User: This site on a NIPSNAP domain-containing protein from Pseudonocardiaceae mixes aromatic rings with acidic side chains, spread over strands and loops. How can a nanobody cover the rings while accommodating charged groups that prefer water?

The target sequence is: MSAEHPIVARMRLLRRMGFHQDCIYDECFATVTVYFWRVWRGVRDAVLAYSADECSAYRVWAEDFDERNPFVVDADLRLWGRVGDFLDVTAELLSLAHPRAPGHFPSGQPPAR

The starting nanobody is: QVQLVESGGGLVQAGGSLRLSCAASGSTAGLQPMGWYRQAPGKQRDFLAVILRAGSTNYADSVKGRFTISRDNAKNTAYLQMNSLKVEDTAVYYCAARVLDRYNRVYWGQGTQVTVSS

The predicted pose of the binder on its target:
Amino acid sequence: MSAEHPIVARMRLLRRMGFHQDCIYDECFATVTVYFWRVWRGVRDAVLAYSADECSAYRVWAEDFDERNPFVVDADLRLWGRVGDFLDVTAELLSLAHPRAPGHFPSGQPPAR
Amino acid sequence: QVQLVESGGGLVQAGGSLRLSCAASGSTAGLQPMGWYRQAPGKQRDFLAVILRAGSTNYADSVKGRFTISRDNAKNTAYLQMNSLKVEDTAVYYCAARVLDRYNRVYWGQGTQVTVSS
């Protein structure tokens, strides 16, 4: 069996993929939540981890992200979101195709003529 | 879409005990964390205790050793056991929960009155 716990290996993978790891305070519940995040090609990818089994992950345009409240992202602004265990949510997040594949158009683009 | 309903409040003599319950219903699969607050008239709402689904807890210094939070995940219910009650514990007690869903919204109960008489 591997000597390294799969959670630790995944945390290392996230760091290699450009994620930062912070502790953020949930004032409503006086708790510290582990927060993994990156900004990559205009999107913010994030994982809120209360425990290894209880995570909320999301992707949002970086311009729509409110740094004052990383816990609440309007569902209409989420490009993707998932709740689940740490290994599952991070695996899916890392597998997402980038929304700005060739041919991307900015939000609010005028109608084509 | 989570509703929280508190119960178990009432009148109790100083030194006594009460157990509050907070039953959650609706879309409760992502229910995390659950916590208890209180608000006395003319005061701000104060945090008391929090419990995560896995059982980790944290308490305000003012209630450590006297109050115990617990939860029954099968019933989606949190409990607050309050021992050695003091007149200063008189307040409306609120349950709150954050649901790990697309919104990560906090939900609040309507509150239950606890009155501690000397």
């Amino acid at each position: 069996m591997s000597a390294e716990h799969p959670i630790v290996a995944r945390m290392r993978l996230l760091r290699r993929m450009g994620f930062h790891q912070d502790c953020i305070y949930d004032e409503c519940f006086a708790t510290v939540t582990v927060y993994f995040w990156r900004v990559w090609r205009g999107v913010r990818d994030a994982v809120l981890a209360y425990s290894a089994d209880e995570c909320s992950a999301y992707r949002v345009w970086a311009e729509d992200f409110d740094e004052r409240n990383p816990f609440v992202v309007d569902a209409d602004l989420r490009l993707w979101g998932r709740v689940g265990d740490f290994l599952d949510v991070t695996a899916e997040l890392l597998s997402l195709a980038h929304p700005r594949a060739p041919g991307h158009f900015p939000s609010g683009q005028p109608p084509a003529r | 879409q989570v509703q929280l309903v508190e119960s178990g409040g009432g009148l109790v003599q100083a030194g006594g005990s009460l157990r509050l319950s907070c039953a959650a219903s609706g879309s409760t699969a992502g229910l995390q964390p659950m916590g208890w607050y209180r608000q006395a008239p003319g005061k701000q709402r104060d945090f008391l205790a929090v419990i995560l689904r896995a059982g980790s807890t944290n308490y305000a210094d003012s209630v450590k050793g006297r109050f115990t939070i617990s939860r029954d995940n099968a019933k989606n219910t949190a409990y607050l056991q309050m021992n050695s009650l003091k007149v200063e514990d008189t307040a409306v007690y609120y349950c709150a929960a954050r649901v790990l869903d697309r919104y990560n919204r906090v939900y609040w109960g309507q509150g239950t009155q606890v009155t501690v008489s000397s």

Expert: Every structure and effect described here comes from a computed model of the interface, not from measurement. Numbering is sequential along each chain and follows no antibody scheme.

At the start, binder P33, F47, V50, A96, R98 and V106 surround target F29. Binder R98 and R53 form salt bridges with target D26 and E54, respectively. Each design is compared with its parent, the best design up to that point.

User: What does R102T do in the binder's CDR3?

Expert: It is predicted to be helpful, and this design becomes the parent. Arginine and threonine make the same backbone hydrogen bond to target R78, while neighboring binder D101 gains one to target S56. The benefit may come from a small adjustment of the loop, since the contact at 102 does not explain it.

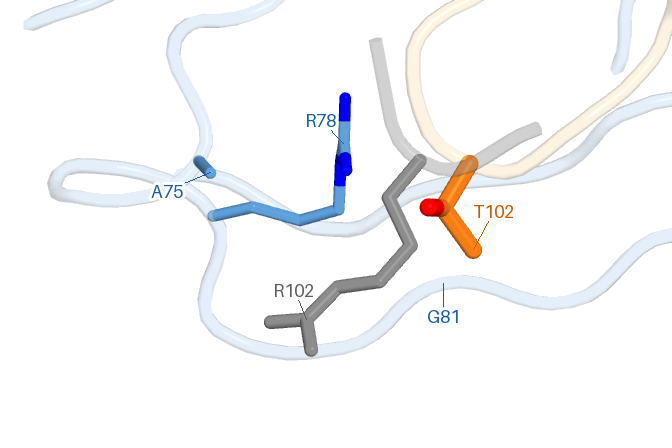
R102T is shown with the old side chain in gray, the new one in orange, and target A75, R78 and G81 in blue. Here and below, any dashes link polar atoms that lie close in one sampled model; only those that persist from model to model count as bonds in the text.

User: And Y103M, next door?

Expert: Predicted binding is essentially unchanged, so the parent stays. Tyrosine rests against target A75, and methionine reaches both A75 and D74. Binder T102 also adds a hydrogen bond to target R78, and binder N104 leans on target F71, but these extra contacts bring no clear advantage.

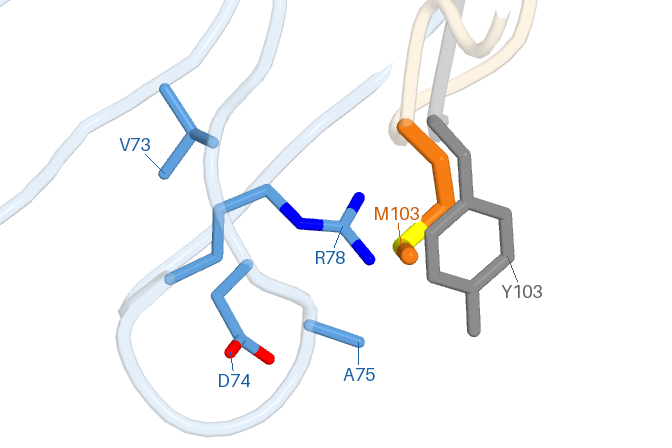
Y103M is shown with target V73, D74, A75 and R78.

User: What about N104A in the same loop?

Expert: This design ranks worse and is dropped. The asparagine hydrogen-bonds to target S56 and the backbone of target F71, which a methyl side chain cannot do. That loss is a plausible cause, although the alanine design has no reliable placement on the target.

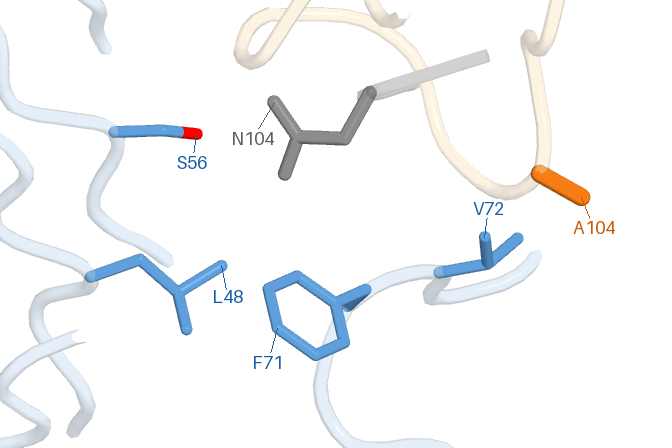
N104A is overlaid on the parent's pose, beside target L48, S56, F71 and V72.

User: How does R98N, earlier in CDR3, fare?

Expert: The modelled interface deteriorates sharply. In the parent, R98 pairs with target D26 and lies against target F29 and F71. Asparagine is shorter and neutral, so it probably fills neither role, though the prediction is too uncertain to show its contacts.

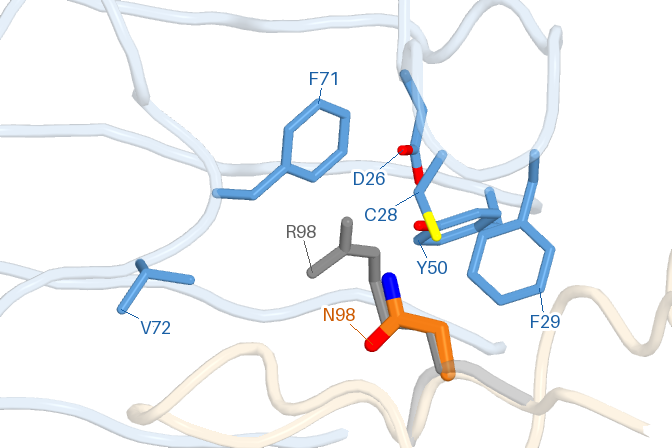
R98N is laid onto the parent's pose near target D26, F29 and F71.

User: What if the substitution is R98L?

Expert: Predicted binding is greatly reduced, and no trustworthy arrangement emerges. Leucine could in principle cover an aromatic ring, but it has no charge to offer target D26. Hydrophobic character alone appears insufficient here.

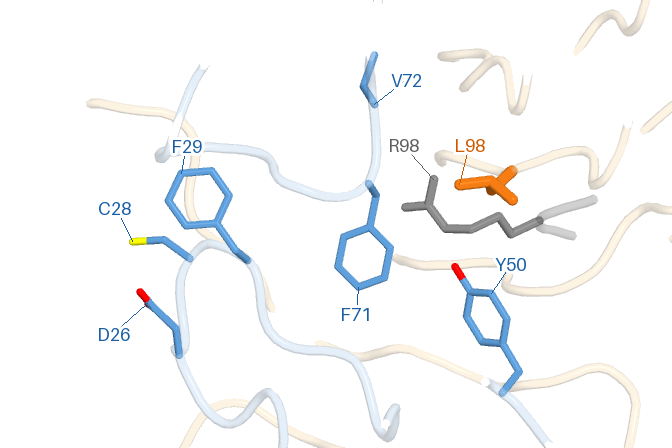
R98L is shown among target D26, F29, Y50 and F71.

User: And R98Y?

Expert: It ranks far worse too. Tyrosine offers a ring and a hydrogen-bonding hydroxyl, yet cannot reproduce arginine's salt bridge. Where the ring would sit is unclear, because the complex is not modelled with confidence.

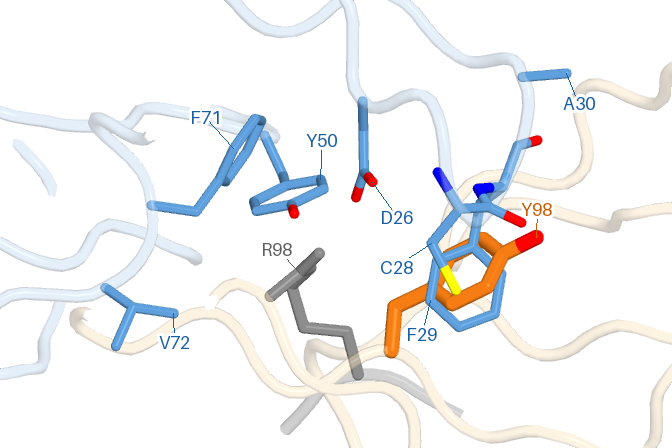
R98Y is superimposed on the parent's pose with target D26, F29, Y50 and F71.

User: What does R98W give?

Expert: It is predicted to be very harmful, again without a dependable pose, so the parent keeps R98. These replacements differ widely in size and polarity, but all lack a positive charge on a long, flexible chain. That combination may be what reaches target D26 past the rings.

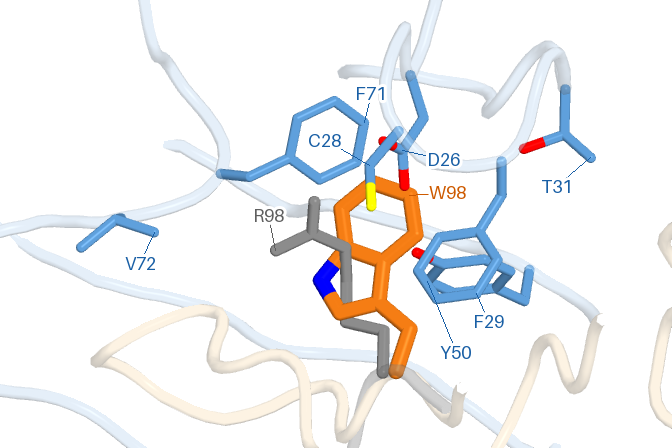
R98W is placed on the parent's pose near target D26, F29, Y50 and F71.

User: What happens with P33K in CDR1?

Expert: The modelled interface improves, and K33 is carried forward. Proline contacts target F29 and Y50. Lysine keeps both contacts while adding a salt bridge to target D26 and hydrogen bonds to target T31 and T33. Its carbon chain seems to suit the rings while its charged tip satisfies the polar groups.

Elsewhere, binder R98 gains contact with target Y50, binder L100 meets target V83, and binder T102 adds a hydrogen bond to target R78.

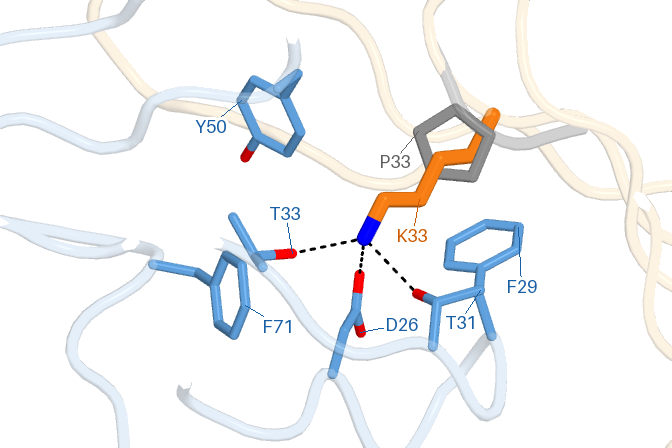
P33K is shown with target D26, F29, T31, T33 and Y50.

User: And G35M, two positions along?

Expert: That design ranks far worse, so glycine stays. Binder G35 only grazes target F29, and the methionine design cannot be placed reliably. A long side chain here may crowd the space that the target's ring occupies.

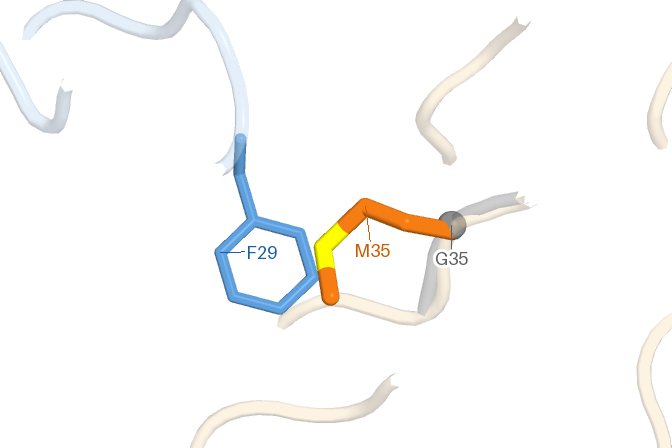
G35M is overlaid on the parent's pose beside target F29.

User: Back in CDR3, what does Y103R do?

Expert: Predicted binding is improved, making this the new parent. The tyrosine lies against target A75 and R78, whereas arginine only brushes target N69, and the binder shifts on the target.

Binder L52 now meets target Y50, binder R53 gains a backbone hydrogen bond to target E54, and binder K33 settles against target T31. In exchange, K33 loses its hydrogen bond to target T33, and both K33 and R98 leave target Y50. The gain may belong to the new pose as a whole, since arginine's own contact explains little.

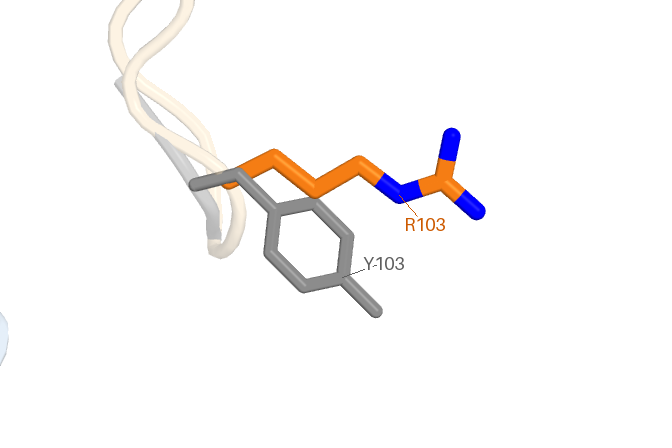
Y103R is shown with the old binder laid onto the new pose and no target residue close enough to draw.

User: What about G30N together with T102R?

Expert: The pair ranks better, and both substitutions are kept. Binder position 30, in CDR1, has no stable target contact before or after. In the shifted pose, binder T102 makes a backbone hydrogen bond to target N69. The restored arginine keeps it and adds a salt bridge to target D74, while binder N104 gains a hydrogen bond to N69.

The salt bridge could explain why arginine fits here although threonine is favored in the earlier pose, but the two substitutions are not separated, so neither can take the credit.

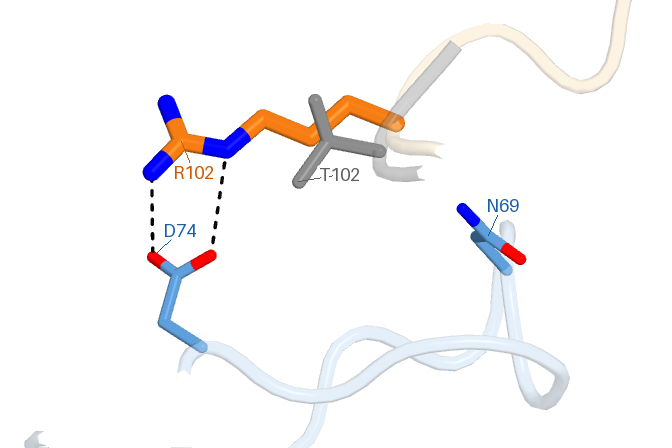
T102R is shown with target N69 and D74.

User: How does R98D behave in this parent?

Expert: It is predicted to be severely harmful and is discarded. R98 still bridges to target D26 and contacts target F29. Aspartate yields no credible pose, and would presumably put one negative charge next to another.

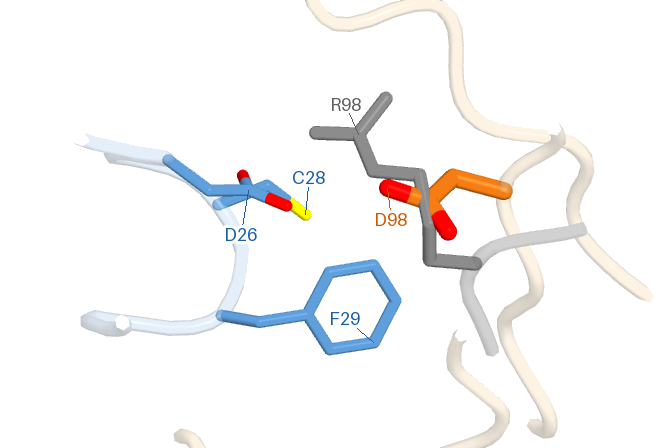
R98D is shown beside target D26, C28 and F29.

User: And T57A in CDR2?

Expert: It is predicted to be harmless but brings no gain, so the parent stands. Neither threonine nor alanine holds a steady contact with the target, which fits the lack of effect.

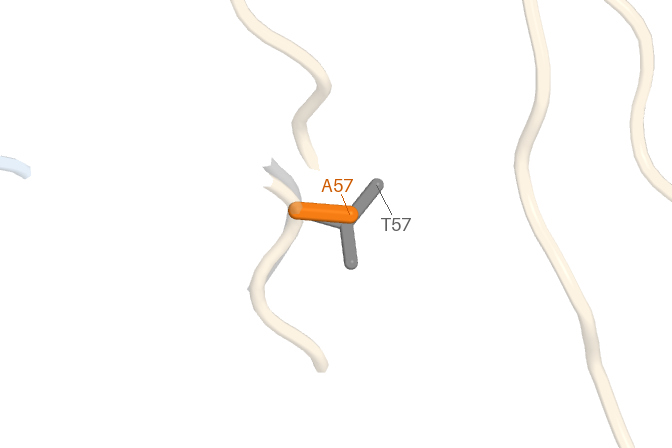
T57A is shown with no target residue near enough to draw.

User: What comes of combining R53Q in CDR2 with L100I in CDR3?

Expert: The design ranks about level with the parent, and neither substitution is kept. Glutamine preserves the backbone hydrogen bond to target E54, a contact that needs no arginine side chain. Isoleucine retains leucine's contact with target F71 but loses target Y50. Binder K33 also gains packing against target D26 and gives up its hydrogen bond to target T31. Small opposing effects could be hidden in the pair.

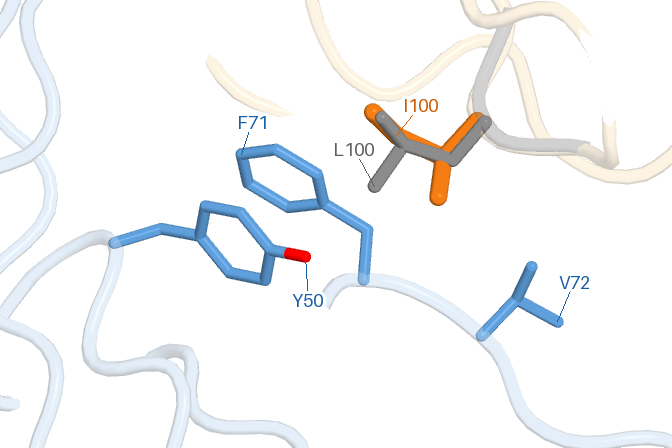
L100I is shown with target Y50, F71 and V72.

User: What does M34I do in CDR1?

Expert: The modelled interface is about as good as before, and methionine stays. Both residues have only marginal contact with target F29, so this hydrophobic swap probably changes little that the target meets.

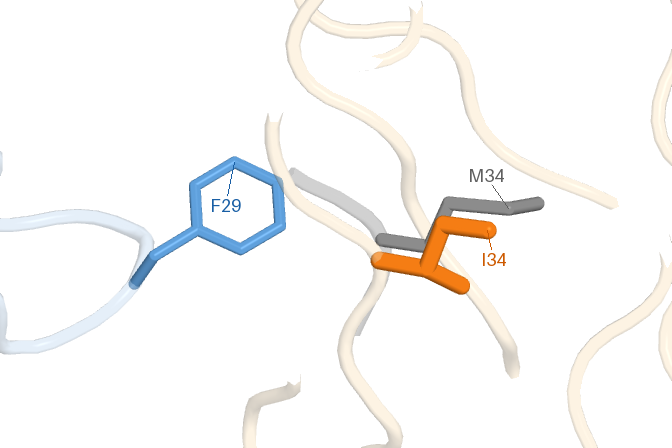
M34I is shown near target F29.

User: And N104S in CDR3?

Expert: Predicted binding is reduced, so asparagine remains. Its hydrogen bond to target N69 disappears, and serine finds no lasting contact, although binder R98 gains packing against target D26. Like alanine, serine may be too short to reach a polar partner.

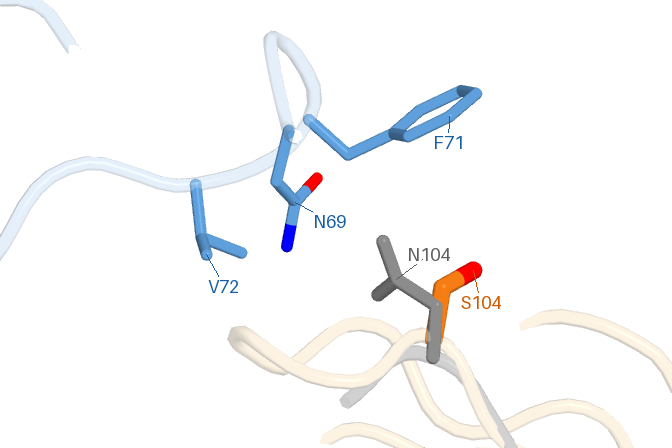
N104S is shown with target N69, F71 and V72.

User: What about A97V, near the base of that loop?

Expert: Predicted binding is effectively unchanged, and the parent is retained. Alanine and valine each just skim target F29, so the added bulk appears to contribute nothing to the interface.

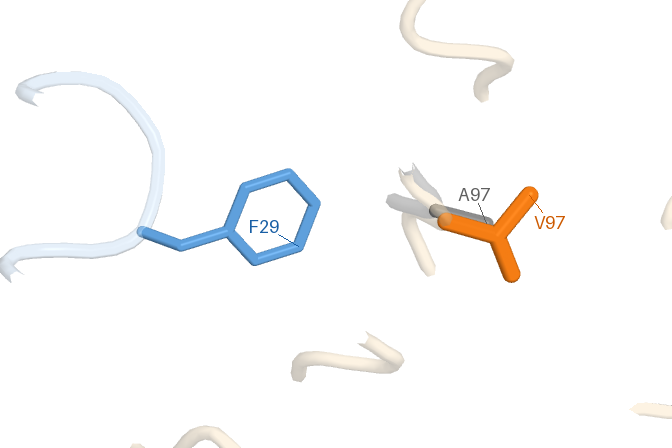
A97V is shown beside target F29.

User: How does Q32H in CDR1 fare?

Expert: The modelled interface deteriorates, and glutamine is kept. Both residues lie against target Y50, but histidine loses the hydrogen bond to target E54. Binder L100 also loses contact with Y50. These losses seem to outweigh a new hydrogen bond from binder S56 to target S51 and new packing of binder L52 and R98 against target E54 and D26, respectively.

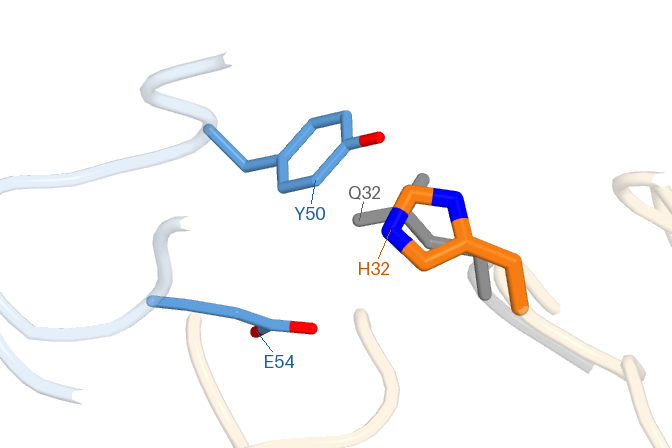
Q32H is shown with target Y50 and E54.

User: Which design is best overall?

Expert: The design carrying G30N, P33K and Y103R, with position 102 back at its original arginine, ranks far better than the start, and its interface is predicted with confidence.

Its sequence is: QVQLVESGGGLVQAGGSLRLSCAASGSTANLQKMGWYRQAPGKQRDFLAVILRAGSTNYADSVKGRFTISRDNAKNTAYLQMNSLKVEDTAVYYCAARVLDRRNRVYWGQGTQVTVSS

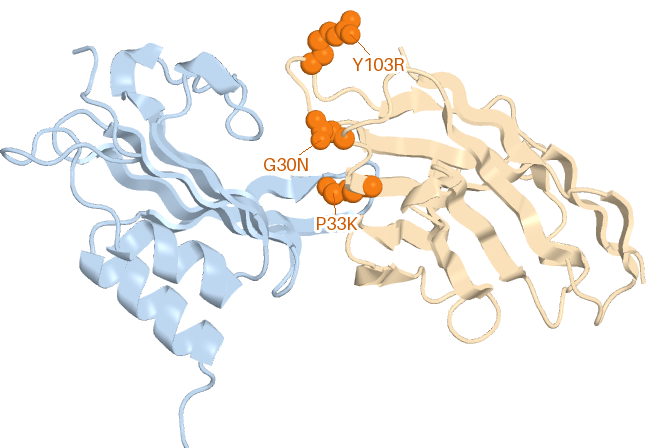
The final complex is shown with the target in pale blue, the binder in pale orange, and the side chains that differ from the start as orange spheres.

User: So what does this target want from a binder?

Expert: The predictions favor a hydrophobic enclosure for target F29, built from binder F47, V50, A96 and V106, with long, positive side chains at 33 and 98 that contact the ring and pair with target D26. Around it, binder Y37 and W108 meet target C28, and binder L52 and L100 cover target Y50.

At the edges, they favor glutamine at binder position 32 and asparagine at 104, hydrogen-bonding to target E54 and N69. Arginine at 103 is favored, perhaps through the shifted pose, and binder R102 pairs with target D74, though its separate value is unknown.

They argue against replacing binder R98 with neutral or acidic residues, putting a bulky residue such as methionine at G35, shortening N104, or exchanging Q32 for histidine. Modest substitutions at binder positions 34, 57 and 97, which scarcely meet the target, leave predicted binding about the same.